Engineer: This site on enamine/imine deaminase is mostly loops and helices, rich in charged and amide side chains. A nanobody has to compensate for the water it displaces from them.

The target sequence is: MSQSNIQYPQDENTPTSHLPFSPCAVVGNLVFVSGQASVDASGKIIGDSFEGEFRRSIENLRAVLKTAGCDLQNIVQTRNYVRDDADLAEYNKLYAEYFQNPLPTRTTITNCLPSTIRYEVECIAVLPEAD

The starting nanobody is: QVKLEESGGGSVQAGGSLRLSCAASGHTDDALIGGWFRQVPGKEREGVARIVIRSGVTWYADSVRDRFTISQDNAKNTVYLQMNSLKLEDTAIYYCTLILSDPANRNSNLRVWGQGTQVTVSS

The predicted pose of the binder on its target:
Amino acid sequence: MSQSNIQYPQDENTPTSHLPFSPCAVVGNLVFVSGQASVDASGKIIGDSFEGEFRRSIENLRAVLKTAGCDLQNIVQTRNYVRDDADLAEYNKLYAEYFQNPLPTRTTITNCLPSTIRYEVECIAVLPEAD
Amino acid sequence: QVKLEESGGGSVQAGGSLRLSCAASGHTDDALIGGWFRQVPGKEREGVARIVIRSGVTWYADSVRDRFTISQDNAKNTVYLQMNSLKLEDTAIYYCTLILSDPANRNSNLRVWGQGTQVTVSS
Repeated sequence: MSQSNIQYPQDENTPTSHLPFSPCAVVGNLVFVSGQASVDASGKIIGDSFEGEFRRSIENLRAVLKTAGCDLQNIVQTRNYVRDDADLAEYNKLYAEYFQNPLPTRTTITNCLPSTIRYEVECIAVLPEAD
Repeated sequence: QVKLEESGGGSVQAGGSLRLSCAASGHTDDALIGGWFRQVPGKEREGVARIVIRSGVTWYADSVRDRFTISQDNAKNTVYLQMNSLKLEDTAIYYCTLILSDPANRNSNLRVWGQGTQVTVSS
């Protein structure tokens, strides 16, 4: 693994993909995480209720964050993609279980996902070593 | 609660080698980053090396790059610092540190420090 100002950490426990993207990139102390959705370790879509897909997506986000040395508390911004407007109330309820004050900045976009995915989330985080 | 126990410090002639060990005990499941800092009396503590526990990605201070190697044995909850080609300016107290996710407060990380171990390099 190269020691440079830009790193692309990953491990066997984060979902893999044949698509052209990195799971995350670390630039200085900033961590950029690609959208995570309800997939298993091989990248296969796992359909579920909105709650099931939300929780699986967040745990996939956590797995990727951990390859960079971060977890949810290090997130400063989330961008959220919710397929159906009808799920917004449940989305906000579940979101509040995972993110506490001070809350990260947030964008929510609806009606923007293929029919096979109910929720996707990406984020920007800051490495905890600023401590 | 997590405790860190350093070992392997001591005196060595310039050009020699030492290996520091940092064994973590307690609940370490949420460990994110292991690392080493050092402090010379009268100066600020400085980062030496760190390793991301999950991925093994490492970082080194410019002053030690290519001479020091950080590594881990996760089965033993232990982080190591191999110090080769030691110089007089490497003399310091070396502190192990571990950063964890705080299960009681998801808005902060928990940082734990070892007691420090002296490394003395002589000519």

Numbering is sequential along each chain, with no antibody scheme. How should I read the comparisons?

Analyst: Each variant is compared with the parent, the best design so far. All structures and binding effects are computed, and only experiments could confirm them.

Engineer: What does S55L/S101T/S108H do, across CDR2 and CDR3?

Analyst: It underperforms badly in silico. In the parent, S55 hydrogen-bonds to the backbone of target T67, S101 bonds to target D71 and Q73, and the S108 backbone also bonds to Q73. The variant has no reliable docked structure. Leucine cannot replace a hydroxyl's bond, but the blame could lie with any of these mutations.

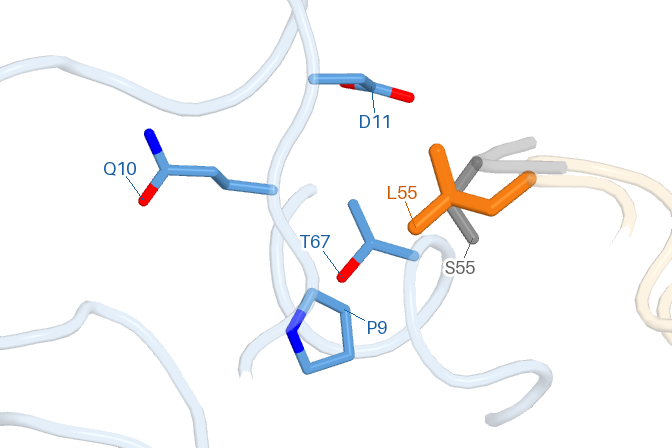
S55L near target D11 and T67, with the old side chain gray, the new one orange and target residues blue. Dashes in these pictures mark polar contacts in a single prediction; the text goes by what most predictions agree on, which may be fewer bonds.

Engineer: And L32M/S55N/S108G, which reaches into CDR1?

Analyst: The calculation strongly disfavors it. The parent's L32 rests against target G69, C70 and D71. Methionine is more flexible, asparagine outgrows serine, and glycine loosens the backbone, but with no trustworthy placement for this variant, their effects cannot be separated.

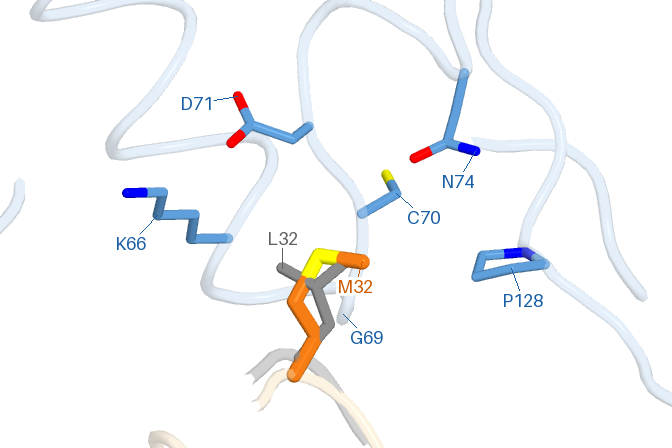
L32M beside target G69, C70 and D71.

Engineer: How about R54G/S101P/N109T?

Analyst: This is predicted to be very damaging. Binder R54, in CDR2, normally forms a salt bridge with target D11 and lies along A63, K66 and T67, while N109, in CDR3, hydrogen-bonds to target N74. Glycine removes that charge and proline removes the S101 hydroxyl. Those are plausible costs, though the resulting complex is too uncertain to inspect.

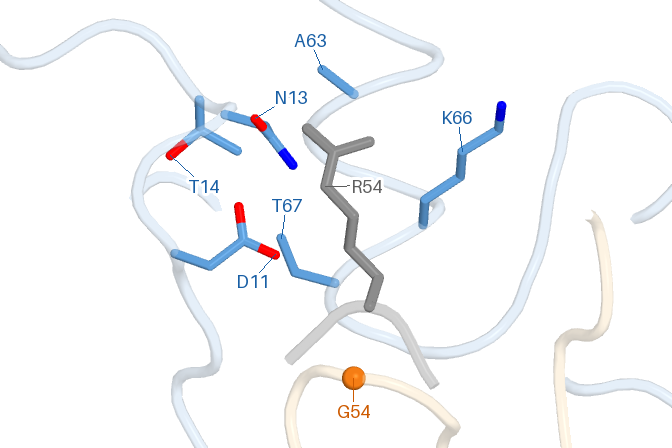
R54G with target D11, A63, K66 and T67.

Engineer: What happens with V52T/T58V/N109L?

Analyst: It falls far below the parent in silico. In CDR2, V52 covers target A68 and G69, whereas the more polar threonine keeps only A68. Position 58 grazes target Q7 either way. Leucine at 109 retains packing against target Q73 and P128 but cannot bond to N74. Binder R54 also loses packing and sits near the like-charged target K66, so the damage may be distributed.

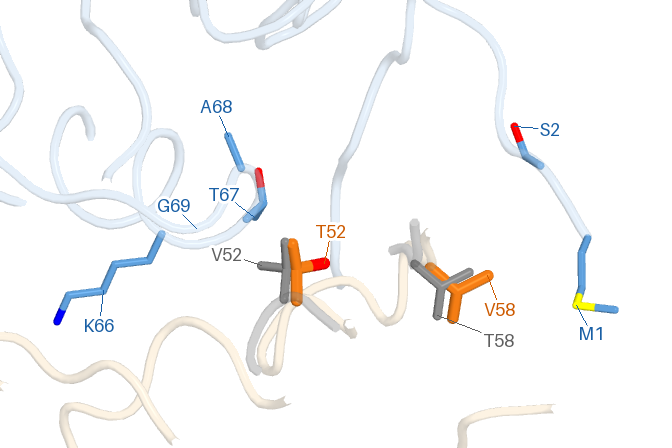
V52T and T58V with target residues including A68 and G69.

Engineer: What about R111I alone, in CDR3?

Analyst: That outperforms the parent in silico and is carried forward. Arginine only brushes target E129 and D131, despite their opposite charge. Isoleucine packs against target A130, and binder T97, I99 and W113 join it there. A compact hydrophobic side chain seems to let a cluster close around the alanine's methyl group.

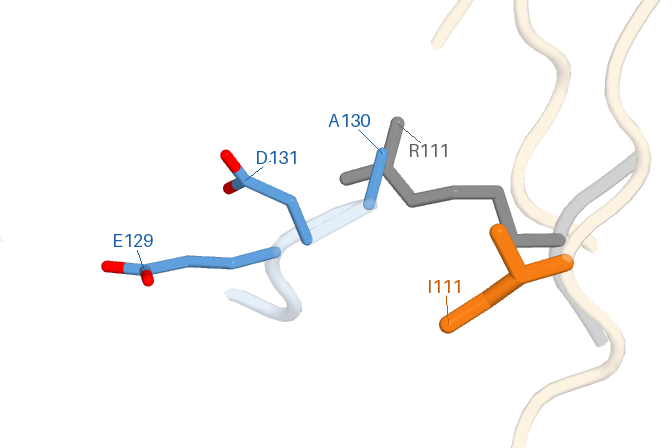
R111I beside target E129, A130 and D131.

Engineer: And W59F, in CDR2?

Analyst: It is predicted to be tolerated, with no real gain, so the parent stays. Tryptophan lies against target Q3, while the smaller phenylalanine meets target V26 and L127. Those greasy partners suit a phenyl ring, but the exchange appears to come out even.

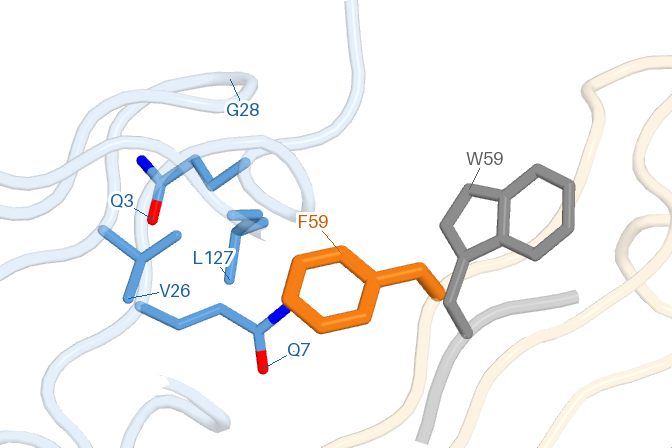
W59F with target Q3, V26 and L127.

Engineer: What does N105G do in CDR3?

Analyst: The calculation favors it, and it joins R111I in the parent. Asparagine has no consistent partner, whereas glycine makes backbone-to-backbone hydrogen bonds with target L72 and Q73. The binder's P103 backbone now bonds to target R62, R106 bonds to the backbone of target E97, and V57 meets target Q7. Having no side chain probably lets the loop bend and approach more closely.

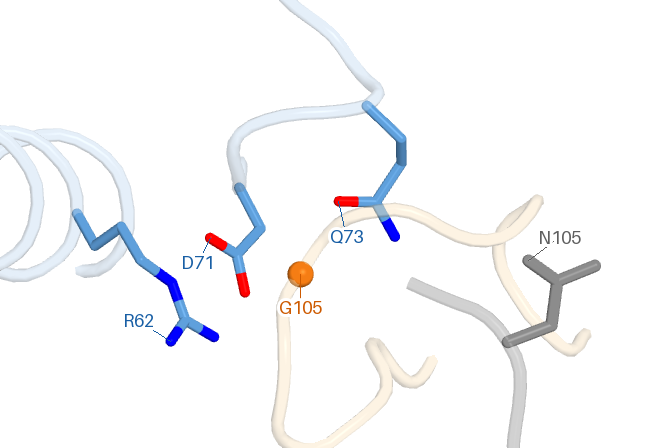
N105G near target R62, D71 and Q73, with the old binder laid onto the new pose.

Engineer: What about R106N, next door?

Analyst: It underperforms in silico. Arginine reaches the backbone of target E97 and packs against Y98, while asparagine merely skims target Q73 and Q100. The backbone bonds from binder P103 and G105 also disappear. I infer that this position needs length, and perhaps positive charge, to reach a backbone carbonyl.

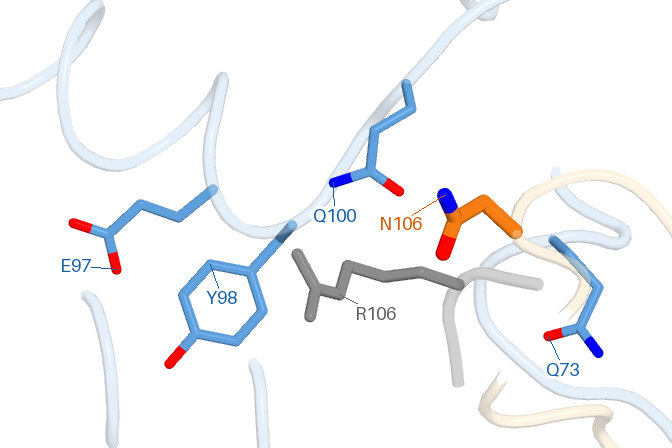
R106N with target Q73, E97, Y98 and Q100.

Engineer: How does S108G fare by itself?

Analyst: The prediction is essentially unchanged, and it is not kept. In this parent, serine has only a glancing contact with target Q73, as does glycine. The backbone bonds from binder P103 and G105 vanish without an evident penalty, which cautions against explaining outcomes by those bonds alone.

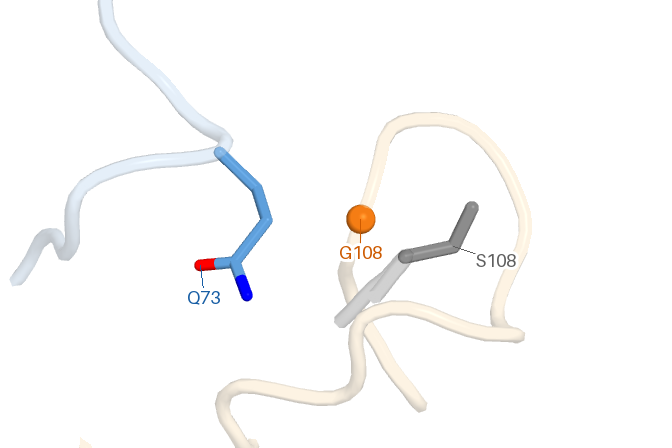
S108G near target Q73.

Engineer: And S108N?

Analyst: It too is predicted to be tolerated, without displacing the parent. Asparagine stays at the fringe of target Q73. Binder W113 picks up target D131, while G105 loses its bond to target L72. The side chain at 108 seems to contribute little.

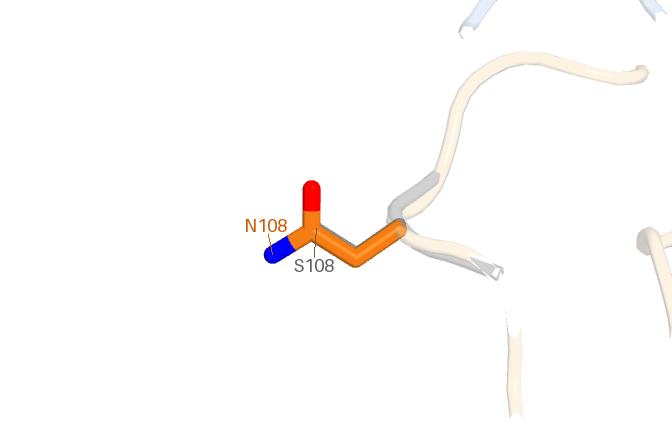
S108N, with no target residue close enough to be drawn.

Engineer: What comes of R50Y/R54T/I99T, in CDR2 and CDR3?

Analyst: The calculation heavily disfavors it. Binder R50 scarcely reaches target L127, and tyrosine finds no stable partner. Threonine at 54 bonds to the backbone of target K66 but gives up the D11 salt bridge. Threonine at 99 loses isoleucine's packing on target P128, E129 and A130, and neighboring packing unravels too. Lost charge pairing and lost hydrophobic cover could both contribute.

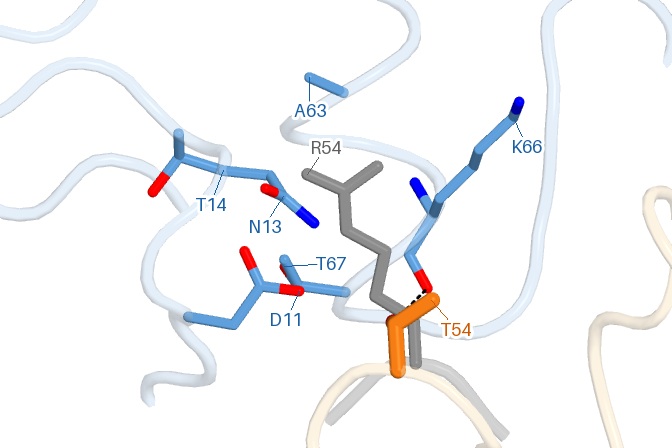
R54T with target D11, K66 and T67.

Engineer: What about N107G, in CDR3?

Analyst: It comes out neutral in silico, so asparagine stays. The N107 backbone bonds to target Q73, whereas glycine barely reaches it, and binder G105 loses its bond to target L72. Apparently the asparagine side chain is dispensable here.

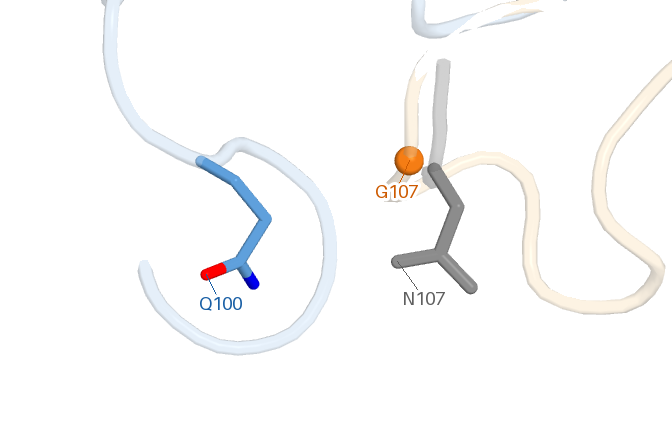
N107G near target Q100.

Engineer: And G105V/N107F/I111R?

Analyst: That is predicted to be severely damaging. Valine loses glycine's backbone bonds to target L72 and Q73. Phenylalanine trades the Q73 bond for packing on target N74 and V76, and the restored arginine abandons A130. Binder R106 finds new backbone partners, suggesting a rearranged loop. Both previously favored mutations are undone, so phenylalanine cannot be judged separately.

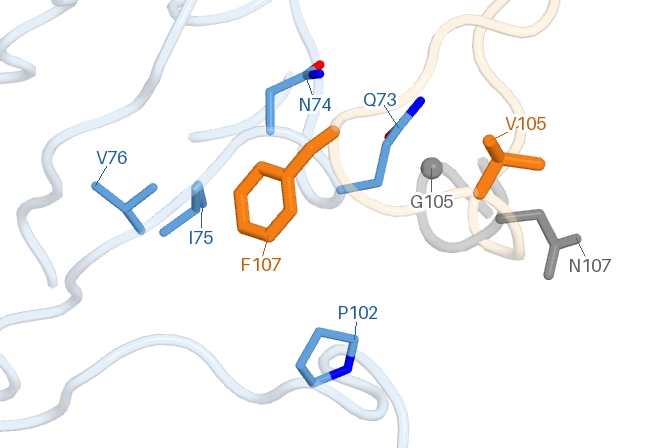
N107F and G105V near target Q73, N74 and V76, with the old binder laid onto the new pose.

Engineer: How does R54H/S55F/S101N compare?

Analyst: It underperforms by a wide margin in silico. Histidine, shorter and mostly uncharged, loses arginine's salt bridge to target D11 and finds no lasting contact. Phenylalanine packs against target D11, K66 and T67 but lacks serine's hydrogen bond. Asparagine preserves the bonds to target D71 and Q73, making the CDR2 mutations the likelier culprits, although CDR3 also loses backbone bonds.

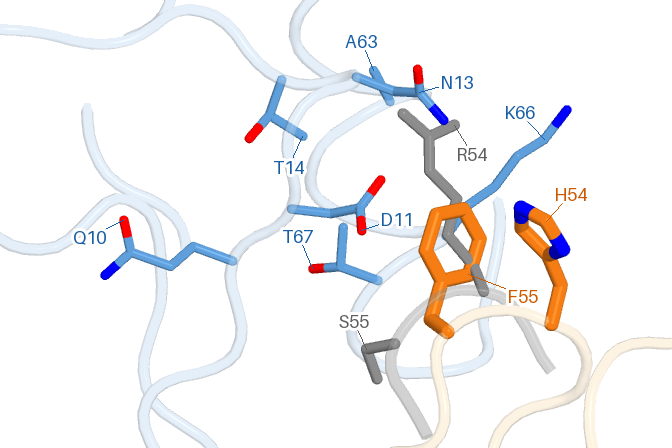
R54H and S55F with target D11, K66 and T67.

Engineer: What about R50W alone?

Analyst: The calculation strongly disfavors it. Arginine hardly meets target L127, and tryptophan packs on target M1 instead. Binder T97 loses target A130, and the bonds from binder P103 to target R62 and from G105 to target L72 disappear. The local contacts don't explain so large a drop; perhaps the bulky ring disturbs the nanobody's own packing.

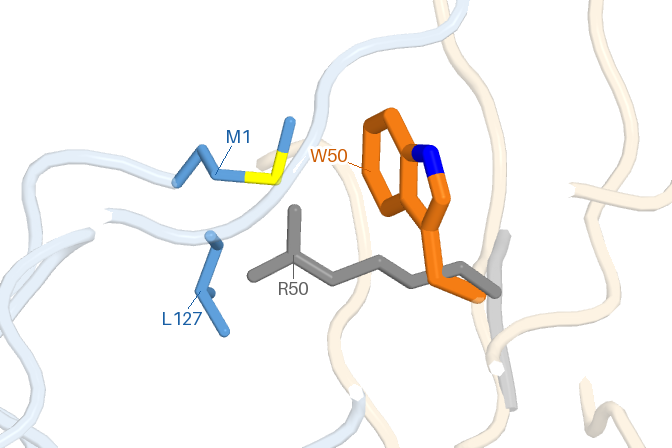
R50W with target M1 and L127.

Engineer: And W59F/P103E/R106K?

Analyst: This is predicted to be advantageous and becomes the parent. Tryptophan has no steady partner in the preceding parent, while phenylalanine packs on target V26 and L127. Glutamate keeps proline's backbone bond to target R62 and puts a complementary charge nearby, though no salt bridge appears. Lysine, long and positive like arginine, keeps the bond to the target's E97 backbone and shifts its packing from Y98 to Q100. W59F was neutral on an earlier parent, and no single mutation can take the credit.

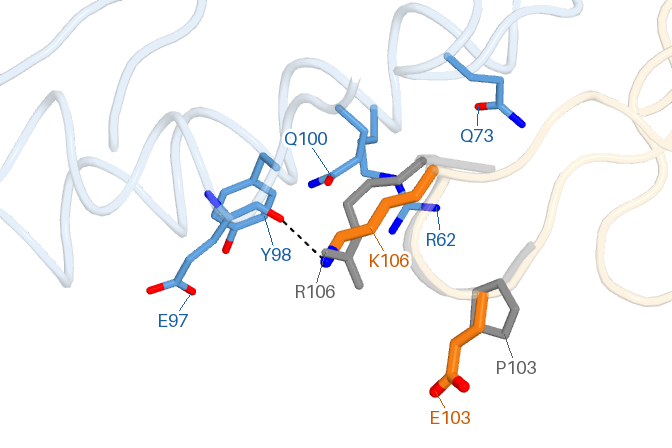
R106K and P103E with target R62, E97, Y98 and Q100.

Engineer: Which design comes out best overall?

Analyst: The one carrying W59F/P103E/N105G/R106K/R111I. It far outperforms the start in silico, with a confidently modelled interface.

Its sequence is: QVKLEESGGGSVQAGGSLRLSCAASGHTDDALIGGWFRQVPGKEREGVARIVIRSGVTFYADSVRDRFTISQDNAKNTVYLQMNSLKLEDTAIYYCTLILSDEAGKNSNLIVWGQGTQVTVSS

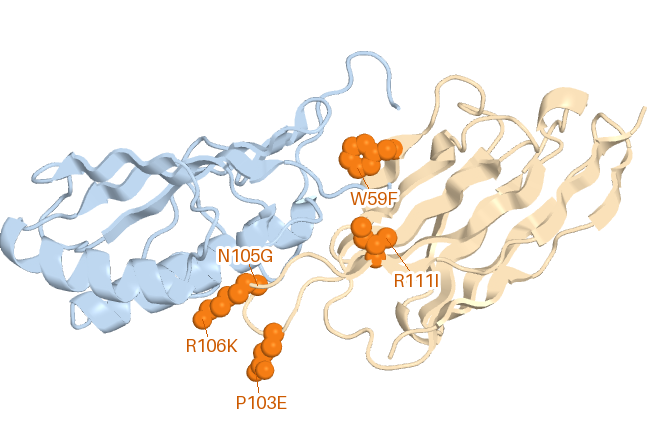
The whole final complex, with the target pale blue, the binder pale orange and side chains that differ from the start as orange spheres.

Engineer: So what does this target want from a binder?

Analyst: The predictions favor hydrophobic cover on its small nonpolar patches. Binder I99 and I111, with F37, T97 and W113, surround target A130. Binder L32, I33 and V52 cover target G69, and F59 meets target V26 and L127.

Around that packing, they favor keeping R54 for target D11, a small hydroxyl at 55 for the target's T67 backbone, and hydrogen-bonding side chains at 101 and 109 for target D71, Q73 and N74. Support for these four comes from contacts and combined mutations only. In CDR3, they favor glycine at 105 and a long, positive side chain at 106, while 107 and 108 accept the small replacements tried.

The calculations argue against large aromatics at 50, shortening 106 to asparagine, and arginine at 111, even with acidic target residues nearby.